Substitutions in a nanobody designed against a bacterial cytochrome c

The target was cytochrome c from a Bacteroidia bacterium.

Target sequence: MKKQSKLQYPIVLALSCILASSAFTDPQIPWVAPEAVNKVENALPHSAEVVSLGKKLYESTCWTCHGLDGKGDGPAAATLQVKPADHTSLKIQSESDGAIFWKISTGRGDMQAYNKLFTVRERWALVHYIRSLSSKR

Starting nanobody, numbered sequentially along the chain: QVQLVESGGGLVQAGGSLRLSCAASRSDLRLFYMGWYRQAPGKQRELVADIISSGSTDYADSVKGRFTIARDNAKNTAYLQMNSLKPEDTAVYYCNALDTSDGLDFLWGQGTQVTVSS

Structure prediction before any mutation:
């Protein structure tokens, strides 16, 4: 149940919603990276080693929401307010490397920020792995 | 905390010139991107000009040929030379930068007022 992912106490949730601390992400707003990030090139060269590092990180941390095949259908996906991105999709694959890196780094809503959990190199490796997921569409 | 400080705004007659500067408070940042945005009252903030660390630039159509952006990478400073100013250029001008030292972190200045009188 999207609207009940954290608590099963509707009265408490309703009161919290009325307080209108609505600086939070609205799931109706598209997640568009700032245009400047599209100018950033992935400085980490593509290699089997880098893709393998990205795969390892993805399967340890990202898969529960995005799924092992990256289709946005992981076992936790149904509990989220916004469906996780389908990393195999043309929509995601048409985004720049910088935009994907920025989203992993910054997070929004149910997608936490990874700029403190993963190094710069590890986050670029995740971008490389996400590119490989286009083959699973 | 890292800050961007804009300077060089003010009041100028139409046809005149101003030069805006934007300096980062720390020189040890890796600022891949620096840009100038502007916002007139009641309007959305719009890109004016930007420059990346390689020197490549882009300009809004409304300012092409009149404005020139440059940067000094050693000082983490960007400059906007604004020539042939028009009343339509009246706005608050904001500096923006993308710090790539640890990720992709955007920095914004507080803005500097530019007013072009007819």
């Amino acid at each position: 149940m999207k609207k009940q992912s954290k608590l099963q106490y509707p009265i408490v949730l309703a009161l919290s919603c009325i307080l209108a601390s609505s600086a939070f992400t609205d799931p109706q707003i598209p997640w568009v990276a700032p245009e400047a990030v599209n100018k950033v090139e992935n400085a980490l060269p593509h290699s089997a080693e880098v893709v393998s590092l990205g795969k390892k990180l993805y399967e340890s941390t990202c898969w529960t929401c995005h799924g092992l095949d990256g289709k946005g259908d992981g076992p936790a996906a149904a509990t989220l307010q916004v469906k996780p991105a389908d990393h195999t999709s043309l929509k995601i694959q048409s985004e720049s490397d910088g935009a994907i890196f920025w989203k992993i780094s910054t997070g929004r809503g149910d997608m936490q920020a990874y700029n403190k959990l993963f190094t710069v190199r590890e986050r670029w490796a995740l971008v490389h792995y996400i590119r490989s997921l286009s083959s699973k569409r | 905390q890292v800050q961007l400080v804009e300077s060089g705004g003010g009041l100028v007659q139409a046809g005149g010139s101003l030069r805006l500067s934007c300096a980062a408070s720390r020189s040890d940042l890796r600022l891949f991107y620096m840009g100038w945005y502007r916002q007139a009252p009641g309007k959305q903030r719009e890109l004016v000009a930007d420059i990346i660390s390689s020197g490549s630039t882009d300009y809004a159509d409304s300012v092409k040929g009149r404005f020139t952006i440059a940067r000094d990478n050693a000082k983490n400073t960007a400059y906007l030379q604004m020539n042939s100013l028009k009343p339509e250029d009246t706005a608050v001008y904001y500096c923006n930068a993308l710090d790539t030292s640890d990720g992709l972190d955007f920095l914004w200045g507080q803005g500097t007022q530019v007013t072009v009188s007819s």

Every structure and outcome here reflects a computer model's view of the interface, not a laboratory measurement.

The first design combined D58E and S101W. The binder's Asp58, in CDR2, formed a salt bridge with target Lys39, while its Ser101, in CDR3, had no consistent partner. Predicted binding was reduced, and the starting design was kept. The model could not place the variant reliably, so neither substitution could be singled out.

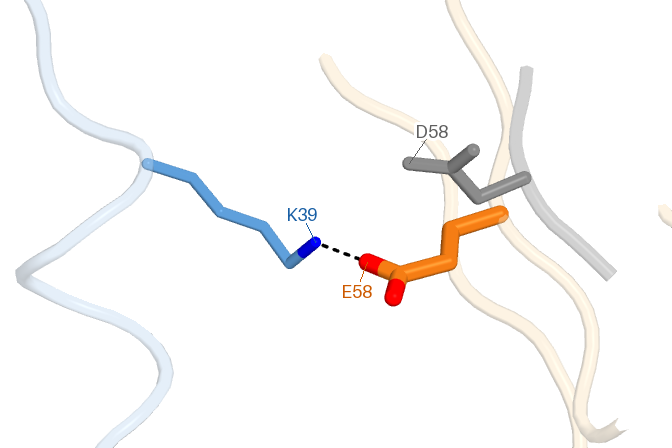
D58E beside target Lys39, with the old side chain in gray, the new one in orange and the target in blue. Only one of the repeated predictions is pictured each time, with dashes for its possible hydrogen bonds; the description keeps to bonds found in a majority of the models.

Next came D50N and L98D. The binder's Asp50, in CDR2, also paired with target Lys39, and its Leu98, in CDR3, rested against target Val37. The pair was computed to be unfavorable and was dropped. No dependable pose emerged. Neutralizing a salt-bridge partner and putting a charge beside a nonpolar side chain could each have been costly.

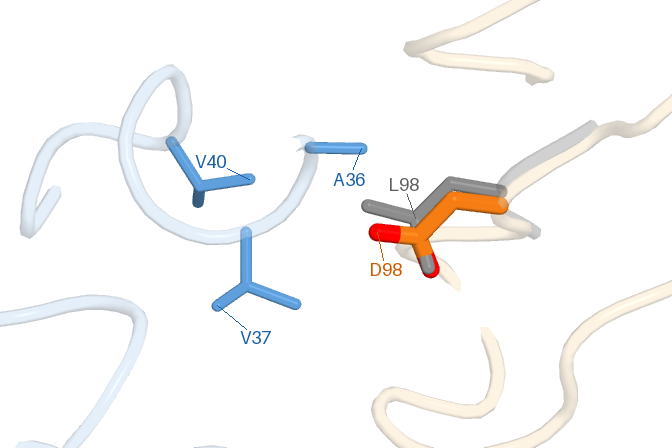
L98D, overlaid on the earlier pose, with target Ala36, Val37 and Val40.

L104V shortened a CDR3 leucine that lay against the target's Val37, Val40, Phe101 and Trp102. This design was less likely to bind, by the model, and was set aside. Its position on the target was uncertain. In this version of the loop, valine may have been too short to cover that hydrophobic patch.

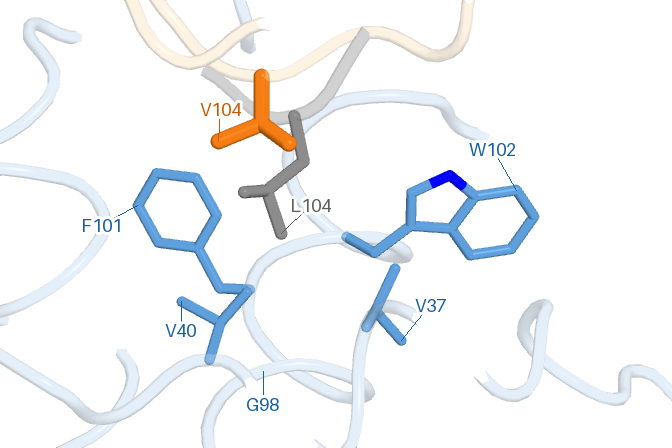
L104V, overlaid on the earlier pose, with target Val37, Val40, Phe101 and Trp102.

S54N and G103P were then tried together. The binder's Ser54, in CDR2, made no regular contact, and its Gly103, in CDR3, only grazed target Phe101, Val120 and Arg123. The combination was predicted to be harmful, leaving the starting design ahead. With no settled pose, the cause remained unclear.

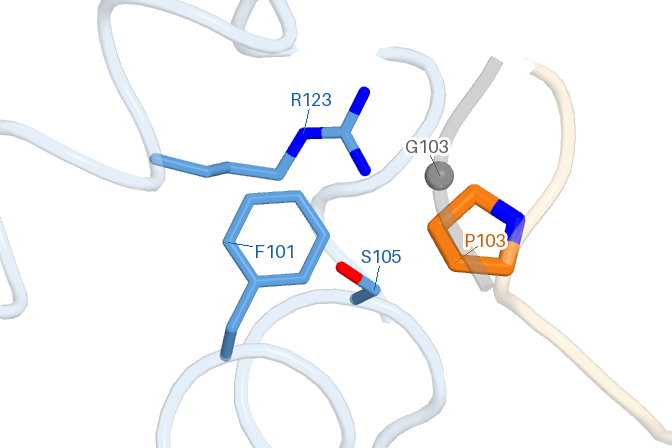
G103P, overlaid on the earlier pose, with target Phe101, Ser105 and Arg123.

Another design paired Y33M with D50E. The binder's Tyr33, in CDR1, leaned on target Ala36 and Lys39, and its Asp50 bridged to the same lysine. Predicted binding was reduced, and both were discarded. The model found no clear docking arrangement. Glutamate preserved the charge, so its extra length or the replacement of the tyrosine ring may have mattered.

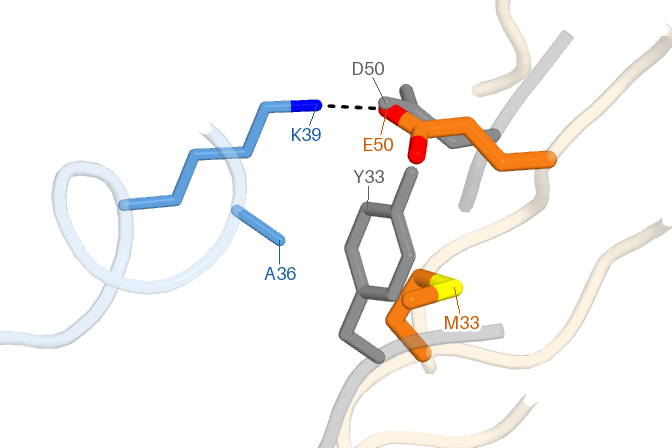
Y33M and D50E with target Ala36 and Lys39.

G103P returned, now with L104T, replacing the lightly touching glycine and the leucine that covered the target's hydrophobic patch. This design was more likely to bind, by the model, and became the best design so far. The binder shifted. Its Pro103 settled against target Val40 and Phe101, and its Asp102 reached target Val120. The new Thr104 touched target Ser105 and made a backbone hydrogen bond to target Trp102 and a hydrogen bond to target Arg123. Proline, which stiffens a loop, apparently took over part of leucine's hydrophobic role. Since it had not helped alongside S54N, its value probably depended on the accompanying substitution.

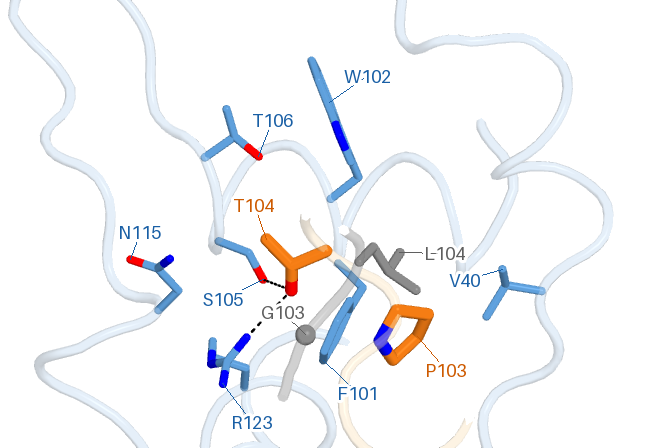
L104T and G103P with target Val40, Phe101, Trp102, Ser105 and Arg123.

D105A removed a CDR3 carboxylate that only brushed target Asn115. It was computed to be strongly unfavorable and was not kept. The binder no longer had a well-defined pose. So faint a contact did not explain the loss; the aspartate may have supported the loop's shape.

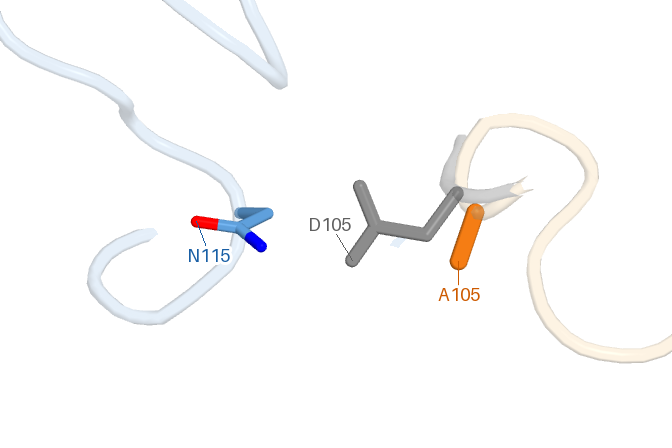
D105A with target Asn115.

D58E and S101W were then applied to the shifted design, in which the binder's Asp58 still paired with target Lys39 and its Ser101 skimmed target Val120. Predicted binding was improved, and both were carried forward. Glu58 retained the salt bridge. The binder's Trp101 spread across target Ala43, Leu44, Val120, Arg121 and Trp124, with a backbone hydrogen bond to the last. Its Pro103 also reached target Trp124, and its Leu98 met target Ala36 and Val37, although its Phe106 left Val37. The broad indole ring plausibly supplied much of the gain, but was not tested alone. The same pair had been unfavorable earlier, suggesting that the loop first had to be repositioned.

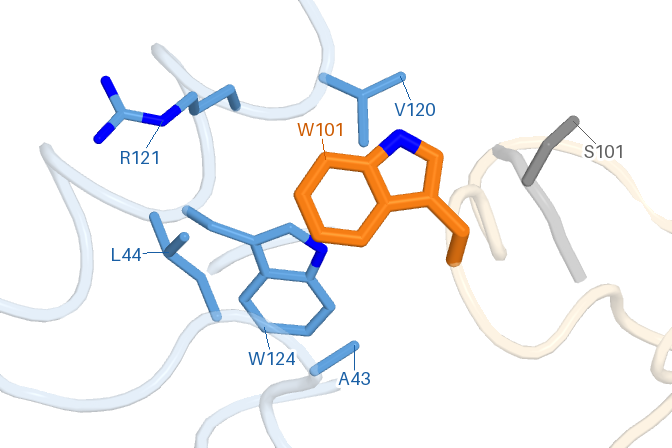
S101W with target Ala43, Leu44, Val120, Arg121 and Trp124.

The following design carried P103T and F106M, both in CDR3. Pro103 had nestled against target Val40, Phe101 and Trp124, and the binder's Phe106 against target Pro34 and Ala36. These substitutions were predicted to be harmful and were dropped. Of those target partners, threonine kept only Val40 and methionine only Ala36. Losing both rings probably left less nonpolar surface buried.

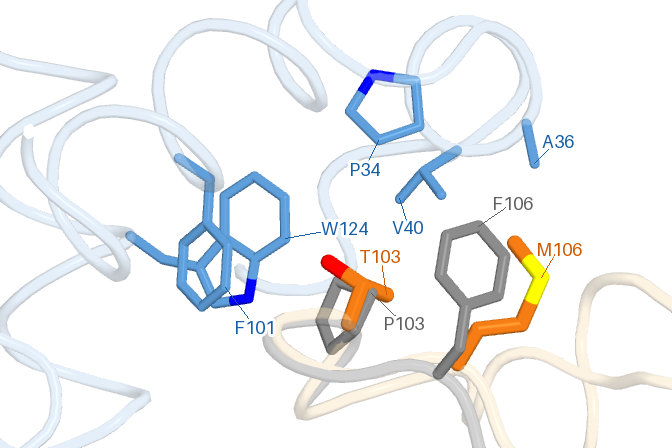
P103T and F106M with target Pro34, Ala36, Val40, Phe101 and Trp124.

P103L and F106W put larger side chains at the same two nonpolar contact sites. The design was much less likely to bind, by the model, and was rejected. It could not be placed with confidence. Crowding or loss of proline's rigidity might have outweighed the added hydrophobic surface.

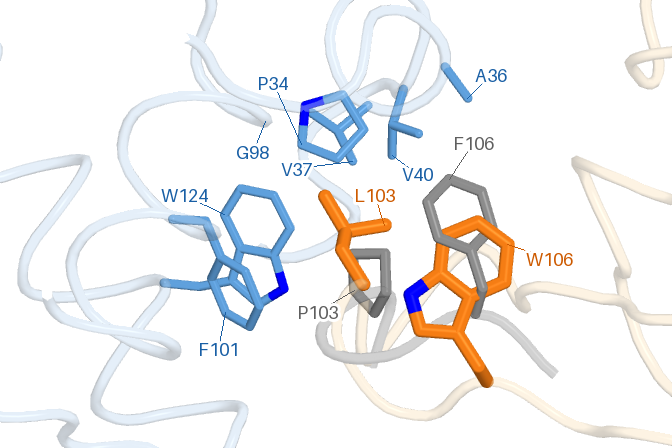
P103L and F106W with target Pro34, Ala36, Val40, Phe101 and Trp124.

Y33I replaced the CDR1 tyrosine lying against target Ala36 and Lys39. It was computed to be favorable, giving a new best design so far. Isoleucine made only glancing contact with these residues and target Val40, and the binder's Phe32 withdrew from Lys39 and Val40. Meanwhile, its Thr100 gained contact with Val40, and its Thr104 made a backbone hydrogen bond to target Trp102 and a hydrogen bond to target Ser105. The benefit was probably indirect, with a less bulky CDR1 letting CDR3 seat better.

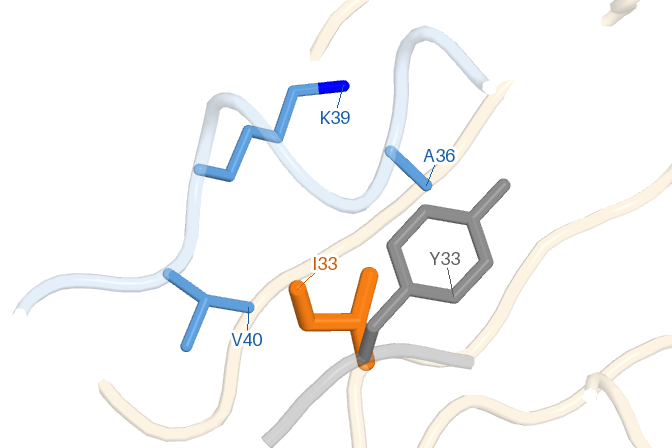
Y33I with target Ala36, Lys39 and Val40.

P103G and T104L restored two starting residues. They removed the proline's contacts with target Val40, Phe101 and Trp124, and the threonine that hydrogen-bonded to target Trp102, Ser105 and Arg123. Predicted binding was sharply reduced, so the reversal was abandoned. No reliable pose remained, suggesting that the newer interface depended on the remodelled loop.

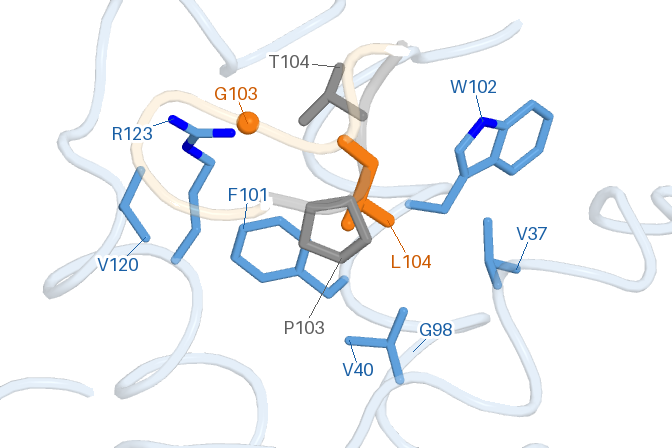
T104L and P103G with target Val40, Phe101, Trp102 and Arg123.

D102L replaced a CDR3 aspartate that touched target Val120 and formed a salt bridge with target Arg123. The substitution was predicted to be harmful and was not retained. Leucine lay against target Phe101 instead. The binder's Thr104 lost its hydrogen bonds to target Trp102 and Ser105, while gaining packing against Phe101 and Trp102, and its Phe106 regained target Val37. The added nonpolar contacts apparently could not repay the lost polar ones.

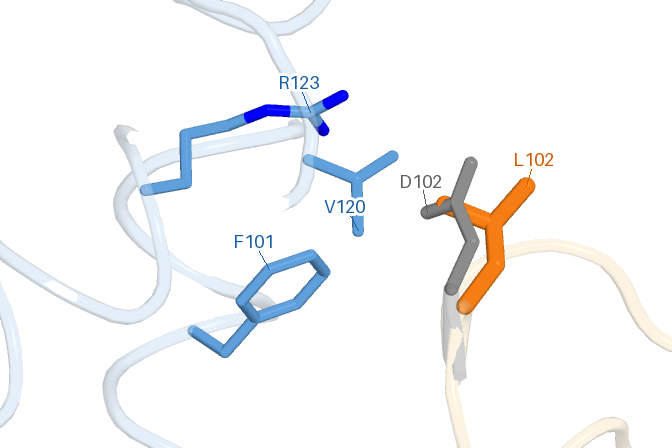
D102L with target Phe101, Val120 and Arg123.

In the design with D50Y and T100G, the binder gave up an aspartate paired with target Lys39 and a CDR3 threonine resting on target Val40. This was computed to be unfavorable, and the best design so far stood. Both new residues made only marginal contact. The binder's Ile52 and Glu58 also lost hold of Lys39, although its Phe32 and Ile33 gained contacts. Disruption of the acidic site around the lysine was a likely cause, though the glycine may have contributed.

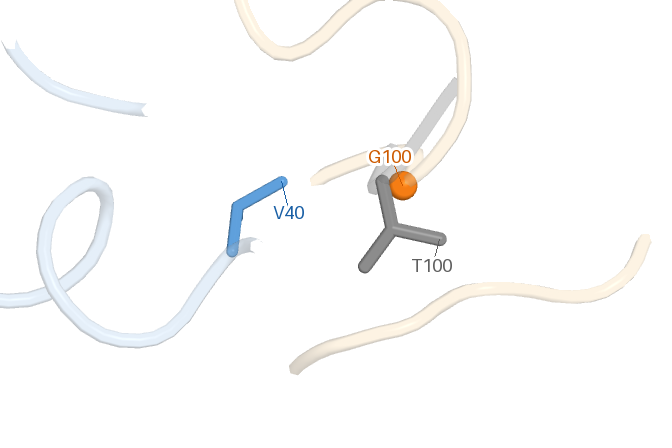
T100G with target Val40.

W101S and P103G removed the binder's tryptophan from target Ala43, Val120, Arg121 and Trp124, and its proline from target Val40, Phe101 and Trp124. The model judged this design far less likely to bind, and it was discarded. Its docking was unresolved, consistent with the two rings jointly anchoring CDR3.

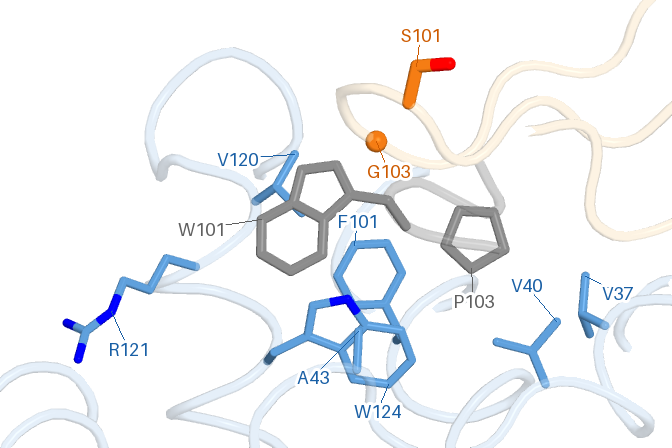
W101S and P103G, overlaid on the earlier pose, with target Val40, Ala43, Phe101, Val120, Arg121 and Trp124.

N96S was combined with T104V in CDR3. The binder's Asn96 had no persistent target contact, whereas its Thr104 hydrogen-bonded to target Trp102, Ser105 and Arg123. Predicted binding was improved, and both substitutions were kept. Ser96 likewise had no steady partner. Val104 lost the hydrogen bonds to Ser105 and Arg123, but kept the backbone bond to Trp102 and fitted against target Phe101 and Ser105. Valine resembles threonine in shape, so a compact branched side chain may have mattered more than the hydroxyl, although an indirect effect of Ser96 was possible. Valine had been unfavorable in the starting loop, again pointing to the importance of context.

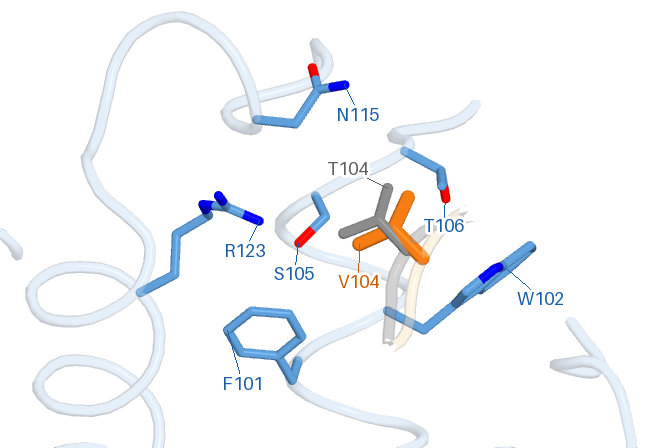
T104V with target Phe101, Trp102, Ser105 and Arg123.

D50K and P103S altered the aspartate bridging to target Lys39 and the proline set against target Val40, Phe101 and Trp124. The pair was predicted to be very harmful and was dropped. The model settled on no trustworthy pose. One lysine would be expected to repel another, and serine offered neither proline's rigidity nor its nonpolar ring, so either could have been responsible.

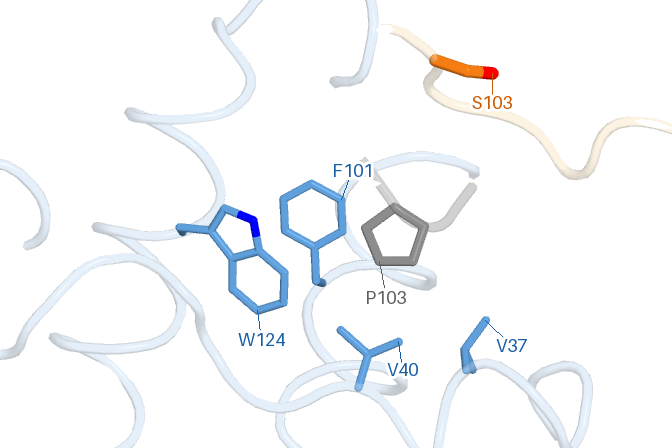
P103S, overlaid on the earlier pose, with target Val37, Val40, Phe101 and Trp124.

The best design overall carried Y33I, D58E, N96S, S101W, G103P and L104V. It had a confidently modelled interface and was far more likely to bind, by the model, than the starting nanobody.

Final sequence: QVQLVESGGGLVQAGGSLRLSCAASRSDLRLFIMGWYRQAPGKQRELVADIISSGSTEYADSVKGRFTIARDNAKNTAYLQMNSLKPEDTAVYYCSALDTWDPVDFLWGQGTQVTVSS

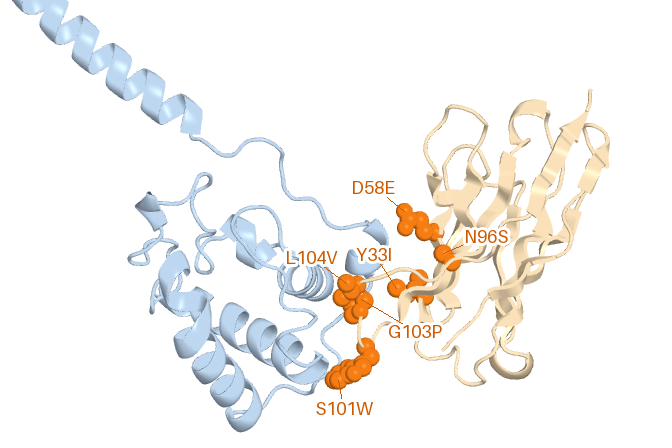
The final complex, with the target in pale blue, the binder in pale orange and side chains differing from the start as orange spheres.

The predictions favored a binder that met the target's largely helical, nonpolar surface with a closely fitted CDR3. This meant tryptophan at binder position 101 against target Ala43, Leu44, Val120, Arg121 and Trp124, proline at 103 against target Val40, Phe101 and Trp124, and a compact branched residue at 104 beside target Phe101 and Ser105. The binder's Leu98, Thr100 and Phe106 covered the stretch from target Pro34 to Val40. Two positive charges on the target called for acidic partners: the binder's Asp50 and Glu58, supported by Ile52, for Lys39, and its Asp102 for Arg123.

The predictions disfavored replacing the binder's Asp102 with leucine or its Asp105 with alanine, and preferred isoleucine to the bulkier tyrosine at position 33. Every design that altered Asp50 or removed Pro103 also fared worse, though always with a second substitution present. Above all, the favored CDR3 residues appeared to work as a set, since substitutions that were unfavorable in the starting design belonged to better ones once the loop had shifted.